Side-chain changes in a minibinder against a NIPSNAP protein

The target was a NIPSNAP domain-containing protein from the Terrabacteria group. The site was a largely helical surface that mixed aromatic side chains with charged and polar ones.

Target sequence: MRIELTRFRVREGARAKVDEWMAFLNENEDAVRETLEPEEMYVETIFHEVVDNVDYLYWYSVQGESGQSVNHSEHWLDKHHVAFWKECIDDTYPGEDLTPRVHMVPQRVEAAMVPLVCE

Starting minibinder, 94 residues: SEEMRRKAQAIKDEIESILAGPIDYDKTFSALNKLSSLADKSSGPEKAENMKIVTEKFDQFEDIRFNGMDENAPKRVRAILRDLKEFLEEDLLN

Folding the sequences together gives this model.
Amino acid sequence: MRIELTRFRVREGARAKVDEWMAFLNENEDAVRETLEPEEMYVETIFHEVVDNVDYLYWYSVQGESGQSVNHSEHWLDKHHVAFWKECIDDTYPGEDLTPRVHMVPQRVEAAMVPLVCE
Amino acid sequence: SEEMRRKAQAIKDEIESILAGPIDYDKTFSALNKLSSLADKSSGPEKAENMKIVTEKFDQFEDIRFNGMDENAPKRVRAILRDLKEFLEEDLLN
Repeated sequence: MRIELTRFRVREGARAKVDEWMAFLNENEDAVRETLEPEEMYVETIFHEVVDNVDYLYWYSVQGESGQSVNHSEHWLDKHHVAFWKECIDDTYPGEDLTPRVHMVPQRVEAAMVPLVCE
Repeated sequence: SEEMRRKAQAIKDEIESILAGPIDYDKTFSALNKLSSLADKSSGPEKAENMKIVTEKFDQFEDIRFNGMDENAPKRVRAILRDLKEFLEEDLLN
């Protein structure tokens, strides 16, 4: 099980596009779920922070070890997601990975975090 | 359904607005995202064909933005938008 939190910097002036991106994901919940299962993505939460007028997006994930990469997906939603990424994320500042120190999940919830191909 | 028709009409109106002036690539991108979402929510045997049409036009638009930004790009984008307007009229608005 991989638990990750990564911070990305938003391109100057792209806040409105980020708002559109987040609305797009929230409005297409069923399609998002279809992309999460091949990735073995059990939890994915995106946080948005503004510090000194600079926007940051934080990607929190709980993911299985054998998940498919989003960059190799043929799903229509993932194509739009990658397009938003290119427009919104400042690629001159590589993402920063934060170290998980404590991860607490009830046993009944953790037991549900299994790959689709499990019976 | 009436909700599908209202959403389709709103997207058609957005496309007509874009076509009425110089091509706004951000607004075009936004309209294409809305149309993909709408097509995915369509039901029945036409859903797969609707998604195919819309996805192909989205890919064409992104190819123009990434690889084909020359003097002919606005004309190509207008062609994409006119095709999508016709698709909306014939397939989603009936």

All structures and effects on binding described here were computed, and none was measured. In the starting model, the binder met the target through helices 2 and 3. Each trial added one or two mutations to the parent sequence, meaning the best design up to that point, and they were carried forward only if the variant ranked above it.

Trial 1 made K41T in helix 2 of the binder, where the lysine only grazed target E27 and N28. The mutation was predicted to be strongly deleterious, and K41 stayed. The variant could not be placed reliably on the target. Threonine branches at its beta carbon and suits helices less well than lysine, which may have mattered, but such light contacts did not explain so large an effect.

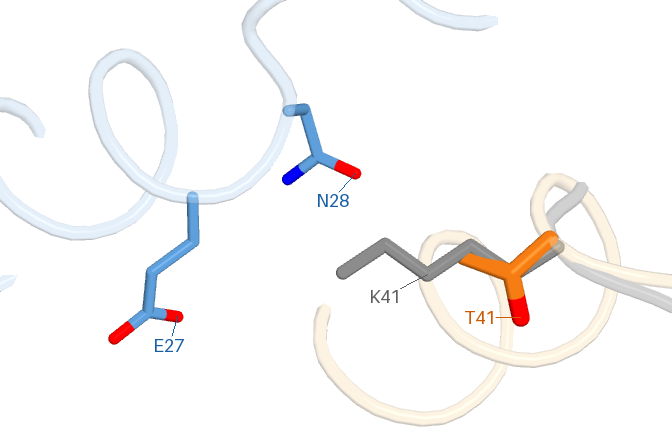
K41T laid onto the parent's pose, with the old side chain in gray, the new one in orange, and target E27 and N28 in blue. Dashes in these pictures mark polar contacts in a single prediction; the text goes by what most predictions agree on, which may be fewer bonds.

Trial 2 tested S17A in helix 1, at a serine with no consistent contact with the target. The variant was a better predicted binder and became the parent sequence. The alanine made no lasting contact either, so the interface offered no explanation. Alanine favors helices more than serine does and may have steadied the binder's own fold.

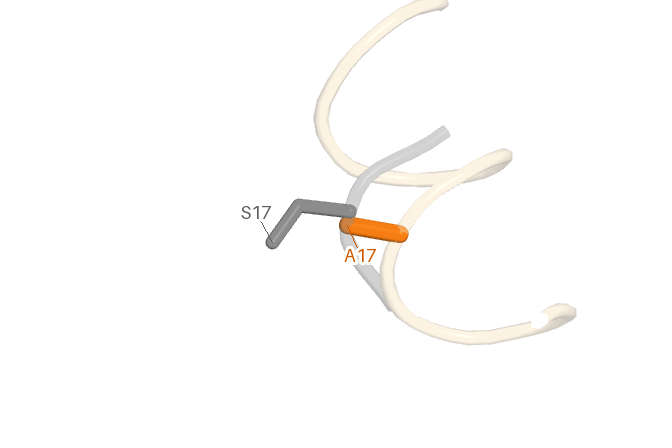
S17A in the binder, with no target residue near enough to be drawn.

Trial 3 combined F29Y in helix 2 with M51F in helix 3. Binder F29 had rested against target A83 and F84, and binder M51 against target W76. The pair was predicted to bind much more weakly and was dropped. No dependable model of the complex emerged. A hydroxyl in a nonpolar contact could have been costly, as could a rigid ring in place of flexible methionine, but the two effects could not be separated.

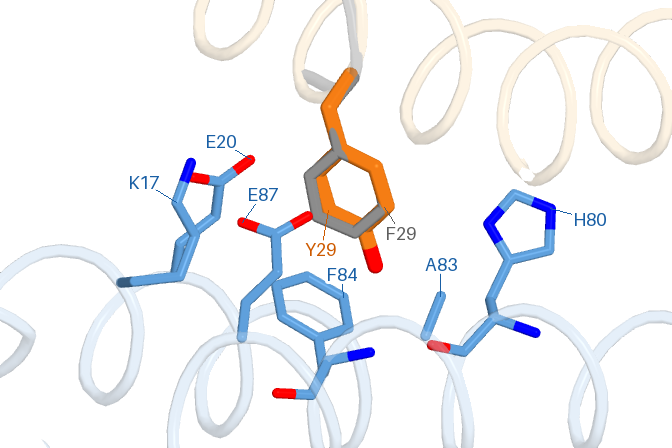
F29Y overlaid on the parent's pose, among target K17, E20, H80, A83, F84 and E87.

In trial 4, N33H came with F58K. The binder's asparagine had lain against target F24 and F84 and hydrogen-bonded to H80, while its phenylalanine had covered target K79, H80 and A83. This was a far poorer predicted binder, and neither mutation was kept. Its position on the target was uncertain. Histidine may have fitted the asparagine's space badly, and lysine would have brought a positive charge near target K79.

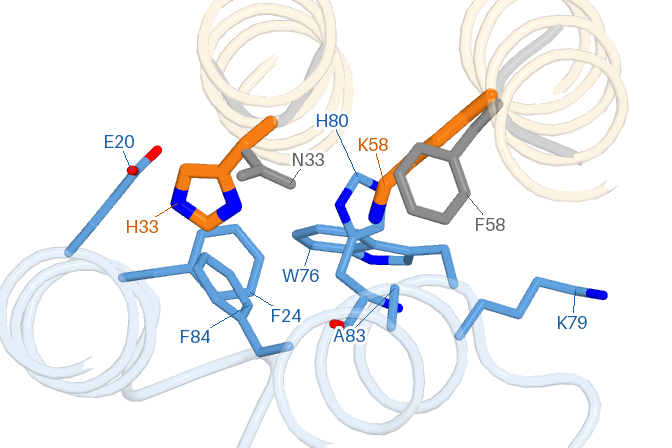
N33H and F58K on the parent's pose, with target E20, F24, W76, K79, H80, A83 and F84.

Trial 5 introduced M51W alone, changing the methionine that leaned on target W76. The prediction was strongly deleterious, so the parent sequence stood. No convincing bound arrangement was found. Aromatic rings can stack favorably, but only with enough room and a suitable angle, and the slender methionine probably fitted against W76 in a way that a bulky indole could not.

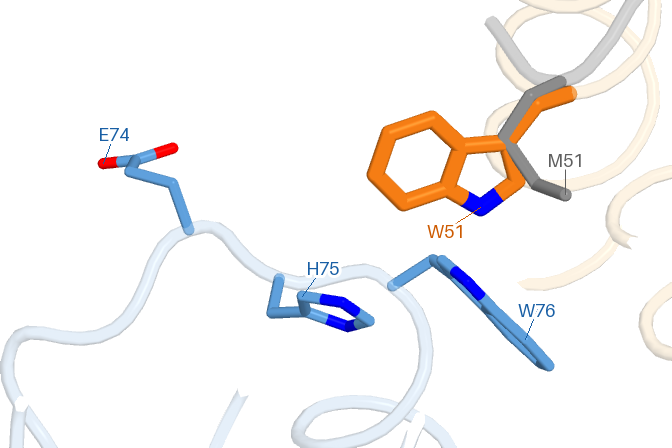
M51W beside target E74, H75 and W76.

Trial 6 made R65V in helix 3, where the arginine lay along target E87 and formed a salt bridge with it. Much weaker binding was predicted, and R65 was retained. The variant had no well-defined placement. Valine is short and uncharged, so the likely cost was the loss of a positive group able to reach the target's glutamate.

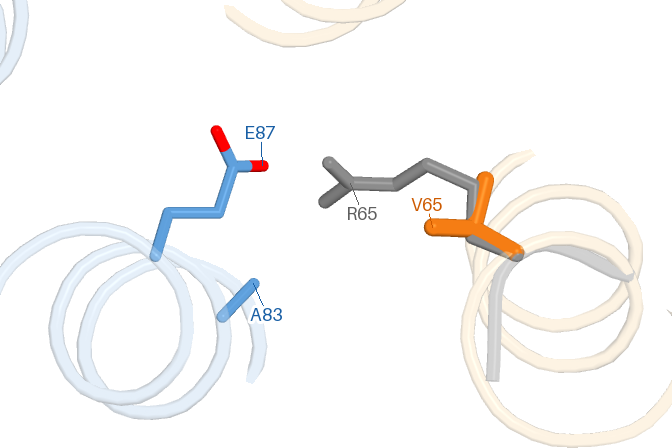
R65V superimposed on the parent's pose, near target A83 and E87.

Trial 7 made the substitution E62V about one turn away on the same helix. The glutamate had touched target A83 and sat close to the negative charge of target E87. This variant was predicted to bind much more tightly and became the parent sequence, now carrying S17A and E62V. The valine itself only brushed A83, but binder F66 newly settled against target A83 and E87. Removing the repulsion between two acids probably let this part of helix 3 sit better on the target. Valine had thus given opposite results at positions 62 and 65, in keeping with the opposite charges it replaced.

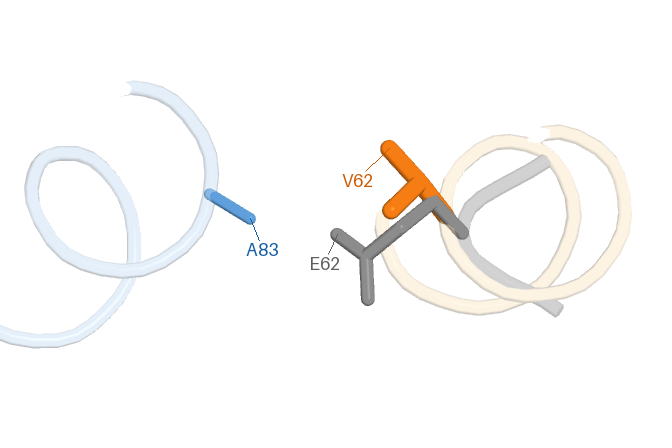
E62V next to target A83.

Trial 8 paired S36Y with M51I. Binder S36 had nestled against target W76 and H80, with a hydrogen bond to the histidine, and binder M51 had also met W76. Together the mutations were predicted to be highly deleterious, and both were discarded. The complex could not be modelled with confidence. Tyrosine may have been too large for the serine's place, or branched isoleucine may have lacked the methionine's reach.

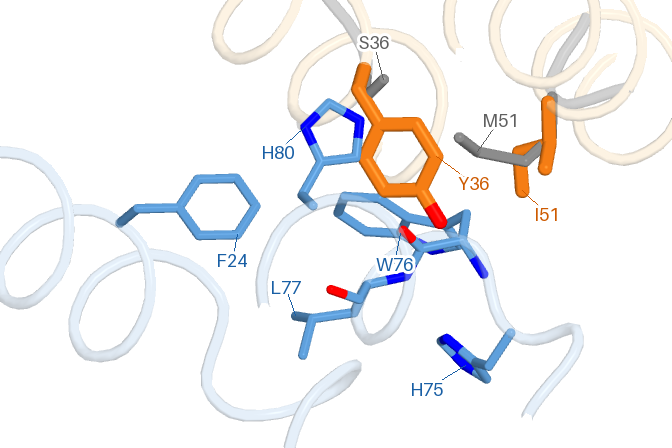
S36Y and M51I on the parent's pose, with target F24, H75, W76, L77 and H80.

Trial 9 changed two binder phenylalanines through F29V and F58T. In this parent, the first contacted target K17, A83 and F84, and the second target K79, H80 and A83. The result was a much poorer predicted binder, which was set aside. It lacked a reliable bound position, plausibly because small branched side chains could not cover the surface that the rings had shared around target A83.

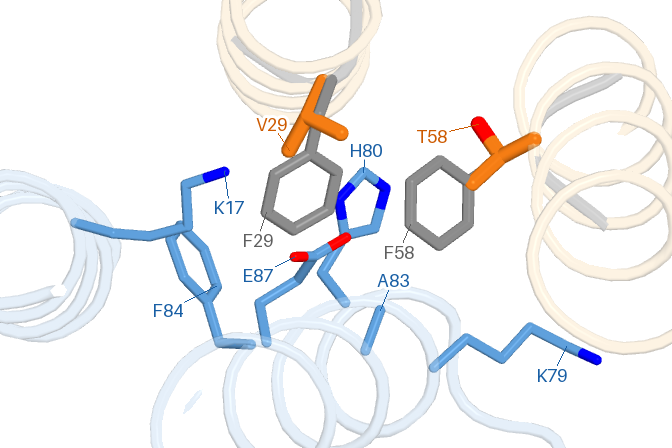
F29V and F58T laid onto the parent's pose, with target K17, K79, H80, A83, F84 and E87.

Trial 10 placed F29P and S36F in helix 2. Binder F29 had touched target K17, A83 and F84, while S36 had touched target W76 and hydrogen-bonded to H80. Predicted binding was far weaker, and the parent sequence was unchanged. The modelling gave no trustworthy complex. Proline cannot donate a backbone hydrogen bond and may have distorted the helix, while phenylalanine at position 36 removed a hydroxyl and added considerable bulk.

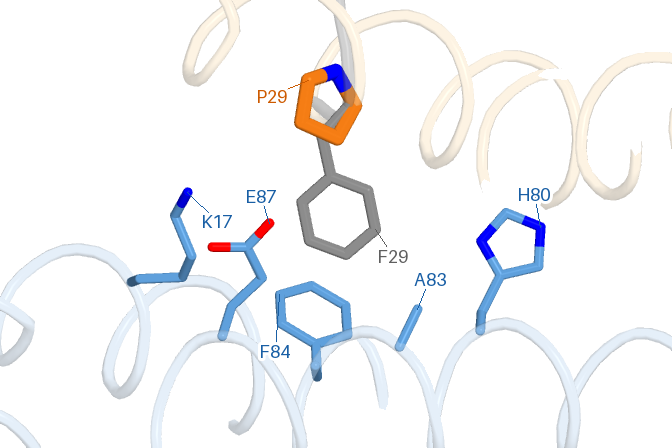
F29P overlaid on the parent's pose, facing target K17, H80, A83, F84 and E87.

Trial 11 tested N33I, at the asparagine that sat among target F24, H80 and F84 and hydrogen-bonded to H80. The mutation was predicted to be deleterious and was not kept. Isoleucine touched the same rings but could not form the hydrogen bond, and binder T55, F58 and D59 lost their packing against target K79. Despite its aromatic surroundings, this position seemed to need the particular polar geometry of asparagine, which may also have helped to align helix 3.

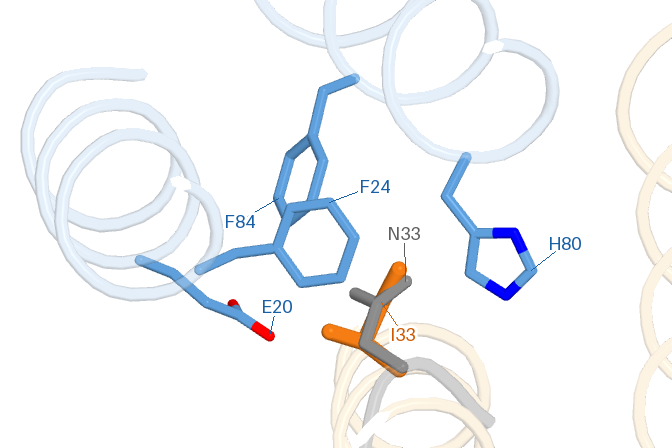
N33I among target E20, F24, H80 and F84.

Trial 12 took F58T by itself, replacing the ring that spanned target K79, H80 and A83. The variant was predicted to bind far more weakly, so F58 remained. Threonine reached only H80, which suggested that the breadth of the ring mattered. This mutation alone could have accounted for the result of trial 9, leaving the effect of F29V unknown.

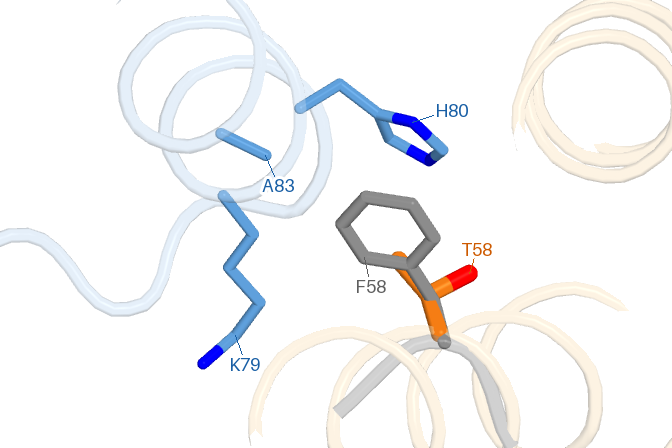
F58T opposite target K79, H80 and A83.

Trial 13 joined F29Y to K41R. Binder F29 had lain against target K17, A83 and F84, and in this parent K41 donated a hydrogen bond to the backbone of target E27. The combination was predicted to be strongly deleterious and was dropped. Arginine preserved the backbone bond, and binder N33 gained a hydrogen bond to target E20. Tyrosine touched target A83 and E87 but no longer K17 or F84. The hydroxyl may have drawn the ring out of its seat, although a cost from K41R could not be excluded.

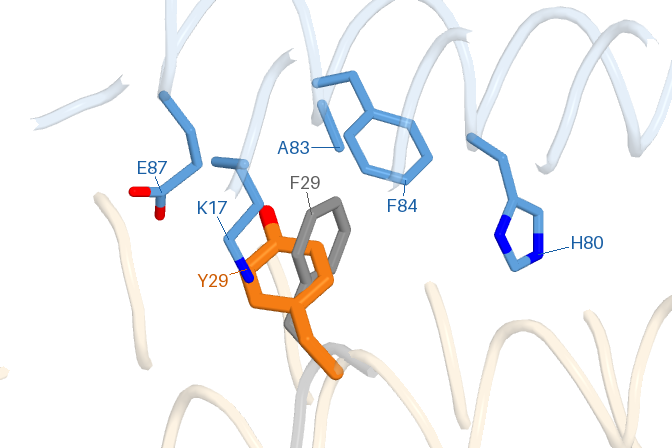
F29Y with target K17, H80, A83, F84 and E87.

In trial 14, the mutation was F58G, again at the binder residue lying across target K79, H80 and A83. It gave a far poorer predicted binder and was rejected. No clear binding mode was obtained. Glycine offers no side chain for packing and tends to loosen helices, so, as with threonine, losing the ring was the likely cause.

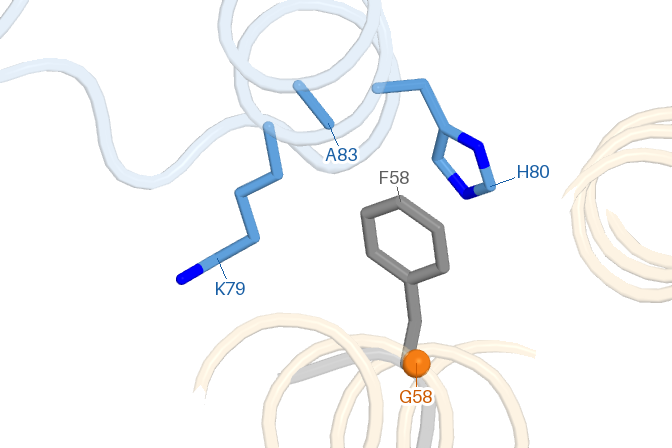
F58G on the parent's pose, beside target K79, H80 and A83.

Trial 15 combined F29I and S37I. The binder's phenylalanine had contacted target K17, A83 and F84, and its serine had hydrogen-bonded to target N28, a loop residue. Binding was predicted to be much weaker, and neither mutation went forward. Binder I29 only skimmed target K17, A83 and E87, while I37 pressed against target F24 and N28 without the hydrogen bond. Elsewhere, binder D26 lost its salt bridge to target K17, S30 its hydrogen bond to target E20, and N33 its contact with target F24. These losses suggested that helix 2 had shifted, through either mutation or both.

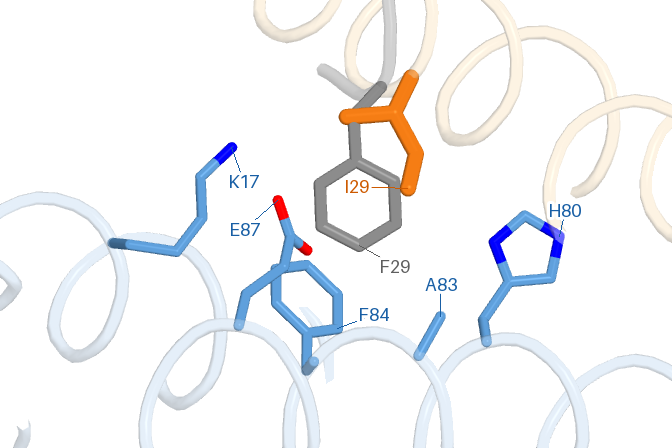
F29I near target K17, H80, A83, F84 and E87.

Trial 16 introduced S30N and V62P. Binder S30 had made a hydrogen bond to target E20, and V62 had been in light contact with target A83. The pair was predicted to be severely deleterious, leaving the parent sequence in place. How the variant would sit on the target was unresolved. Proline could have disrupted helix 3, and the longer asparagine could have missed the serine's hydrogen bond.

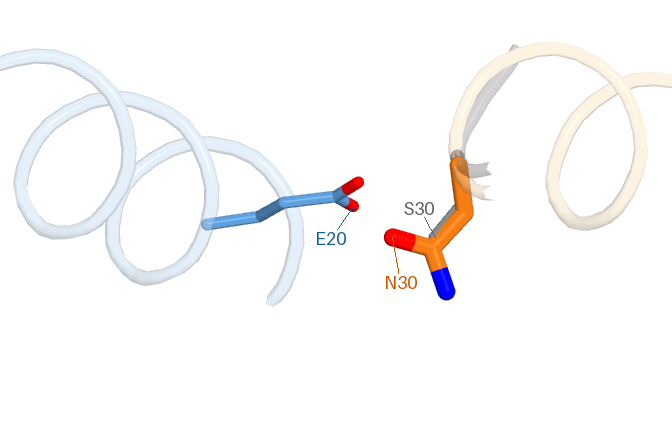
S30N superimposed on the parent's pose, next to target E20.

Trial 17 altered neighbors in helix 2 with A39V and D40Y. The alanine had no regular partner on the target. The aspartate touched and hydrogen-bonded to target W76, and also lay near the like charge of target E34. The variant was predicted to bind more tightly and became the parent sequence. Binder V39 still had no regular partner, whereas Y40 spread over target D30, A31, E34 and W76, hydrogen-bonding to E34 and to the backbone of A31 instead of to W76. Exchanging a repelled charge for a broad, hydrogen-bonding ring was a plausible explanation, but neither mutation was tried alone, so the gain belonged to the pair.

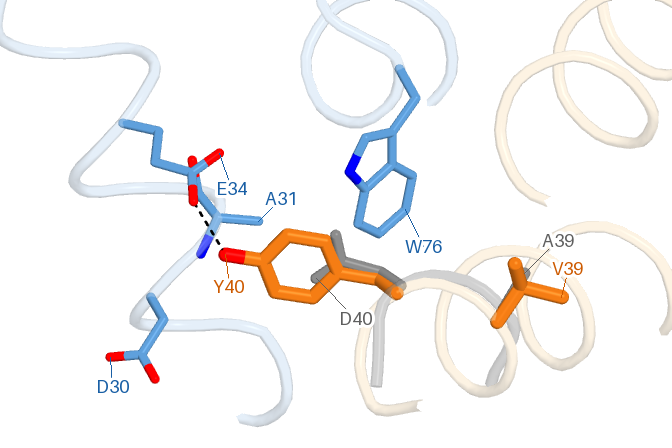
D40Y and A39V with target D30, A31, E34 and W76.

Trial 18 made F29W, at the ring that met target K17, A83 and F84. The mutation was predicted to be roughly neutral, and the parent sequence kept F29. Tryptophan held those contacts and added target E87, but binder S30 lost its hydrogen bond to target E20, and N33 its packing against target H80. The position apparently had room for a larger ring, with gains and losses about cancelling.

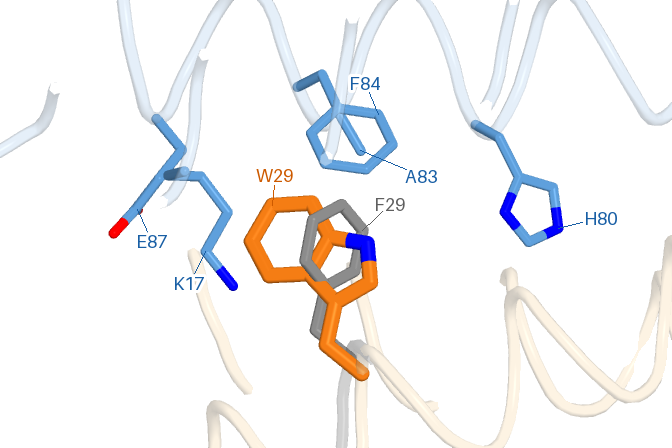
F29W against target K17, H80, A83, F84 and E87.

The best design overall came from trial 17 and carried S17A, A39V, D40Y and E62V. It was a far better predicted binder than the starting design, and its interface was modelled with confidence.

Final sequence: SEEMRRKAQAIKDEIEAILAGPIDYDKTFSALNKLSSLVYKSSGPEKAENMKIVTEKFDQFVDIRFNGMDENAPKRVRAILRDLKEFLEEDLLN

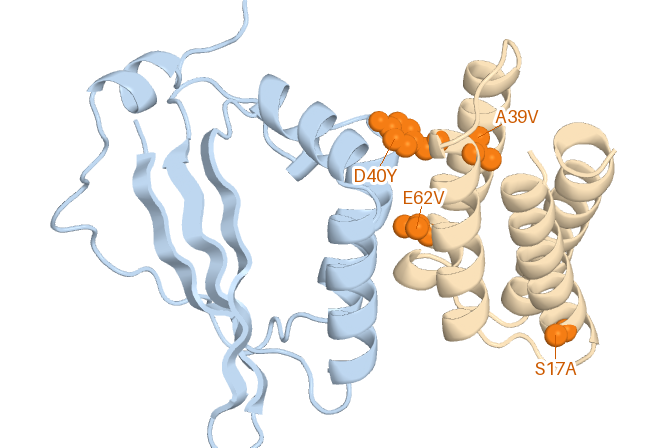
The whole final complex, with the target in pale blue, the binder in pale orange, and side chains that differ from the start as orange spheres.

For this target, the predictions favored a binder with aromatic packing around target H80, A83 and F84. The clearest case was phenylalanine at binder position 58, supported by F66 and by F29, where tryptophan did about as well. Other replacements at 29 fared badly, though always alongside a second mutation. Flexible methionine was preferred at binder position 51, against target W76, and asparagine at 33, hydrogen-bonded to target H80. The best model also kept small, hydrogen-bonding serines at binder positions 30, 36 and 37, and lysine at 41.

Around that core, the predictions favored complementary charge. Binder R65 paired with target E87, while the untested binder D26 and D59 paired with target K17 and K79. Uncharged valine was preferred to glutamate at binder position 62, and tyrosine at 40, together with valine at 39, was preferred to an aspartate near target E34. Alanine was favored at binder position 17, away from the interface. The changes to avoid were shrinking the ring at 58, putting a bulky ring at 51, and replacing N33, K41 or R65 with a beta-branched residue, along with, on the weaker evidence of paired mutations, enlarging the interface serines or placing proline in either contact helix.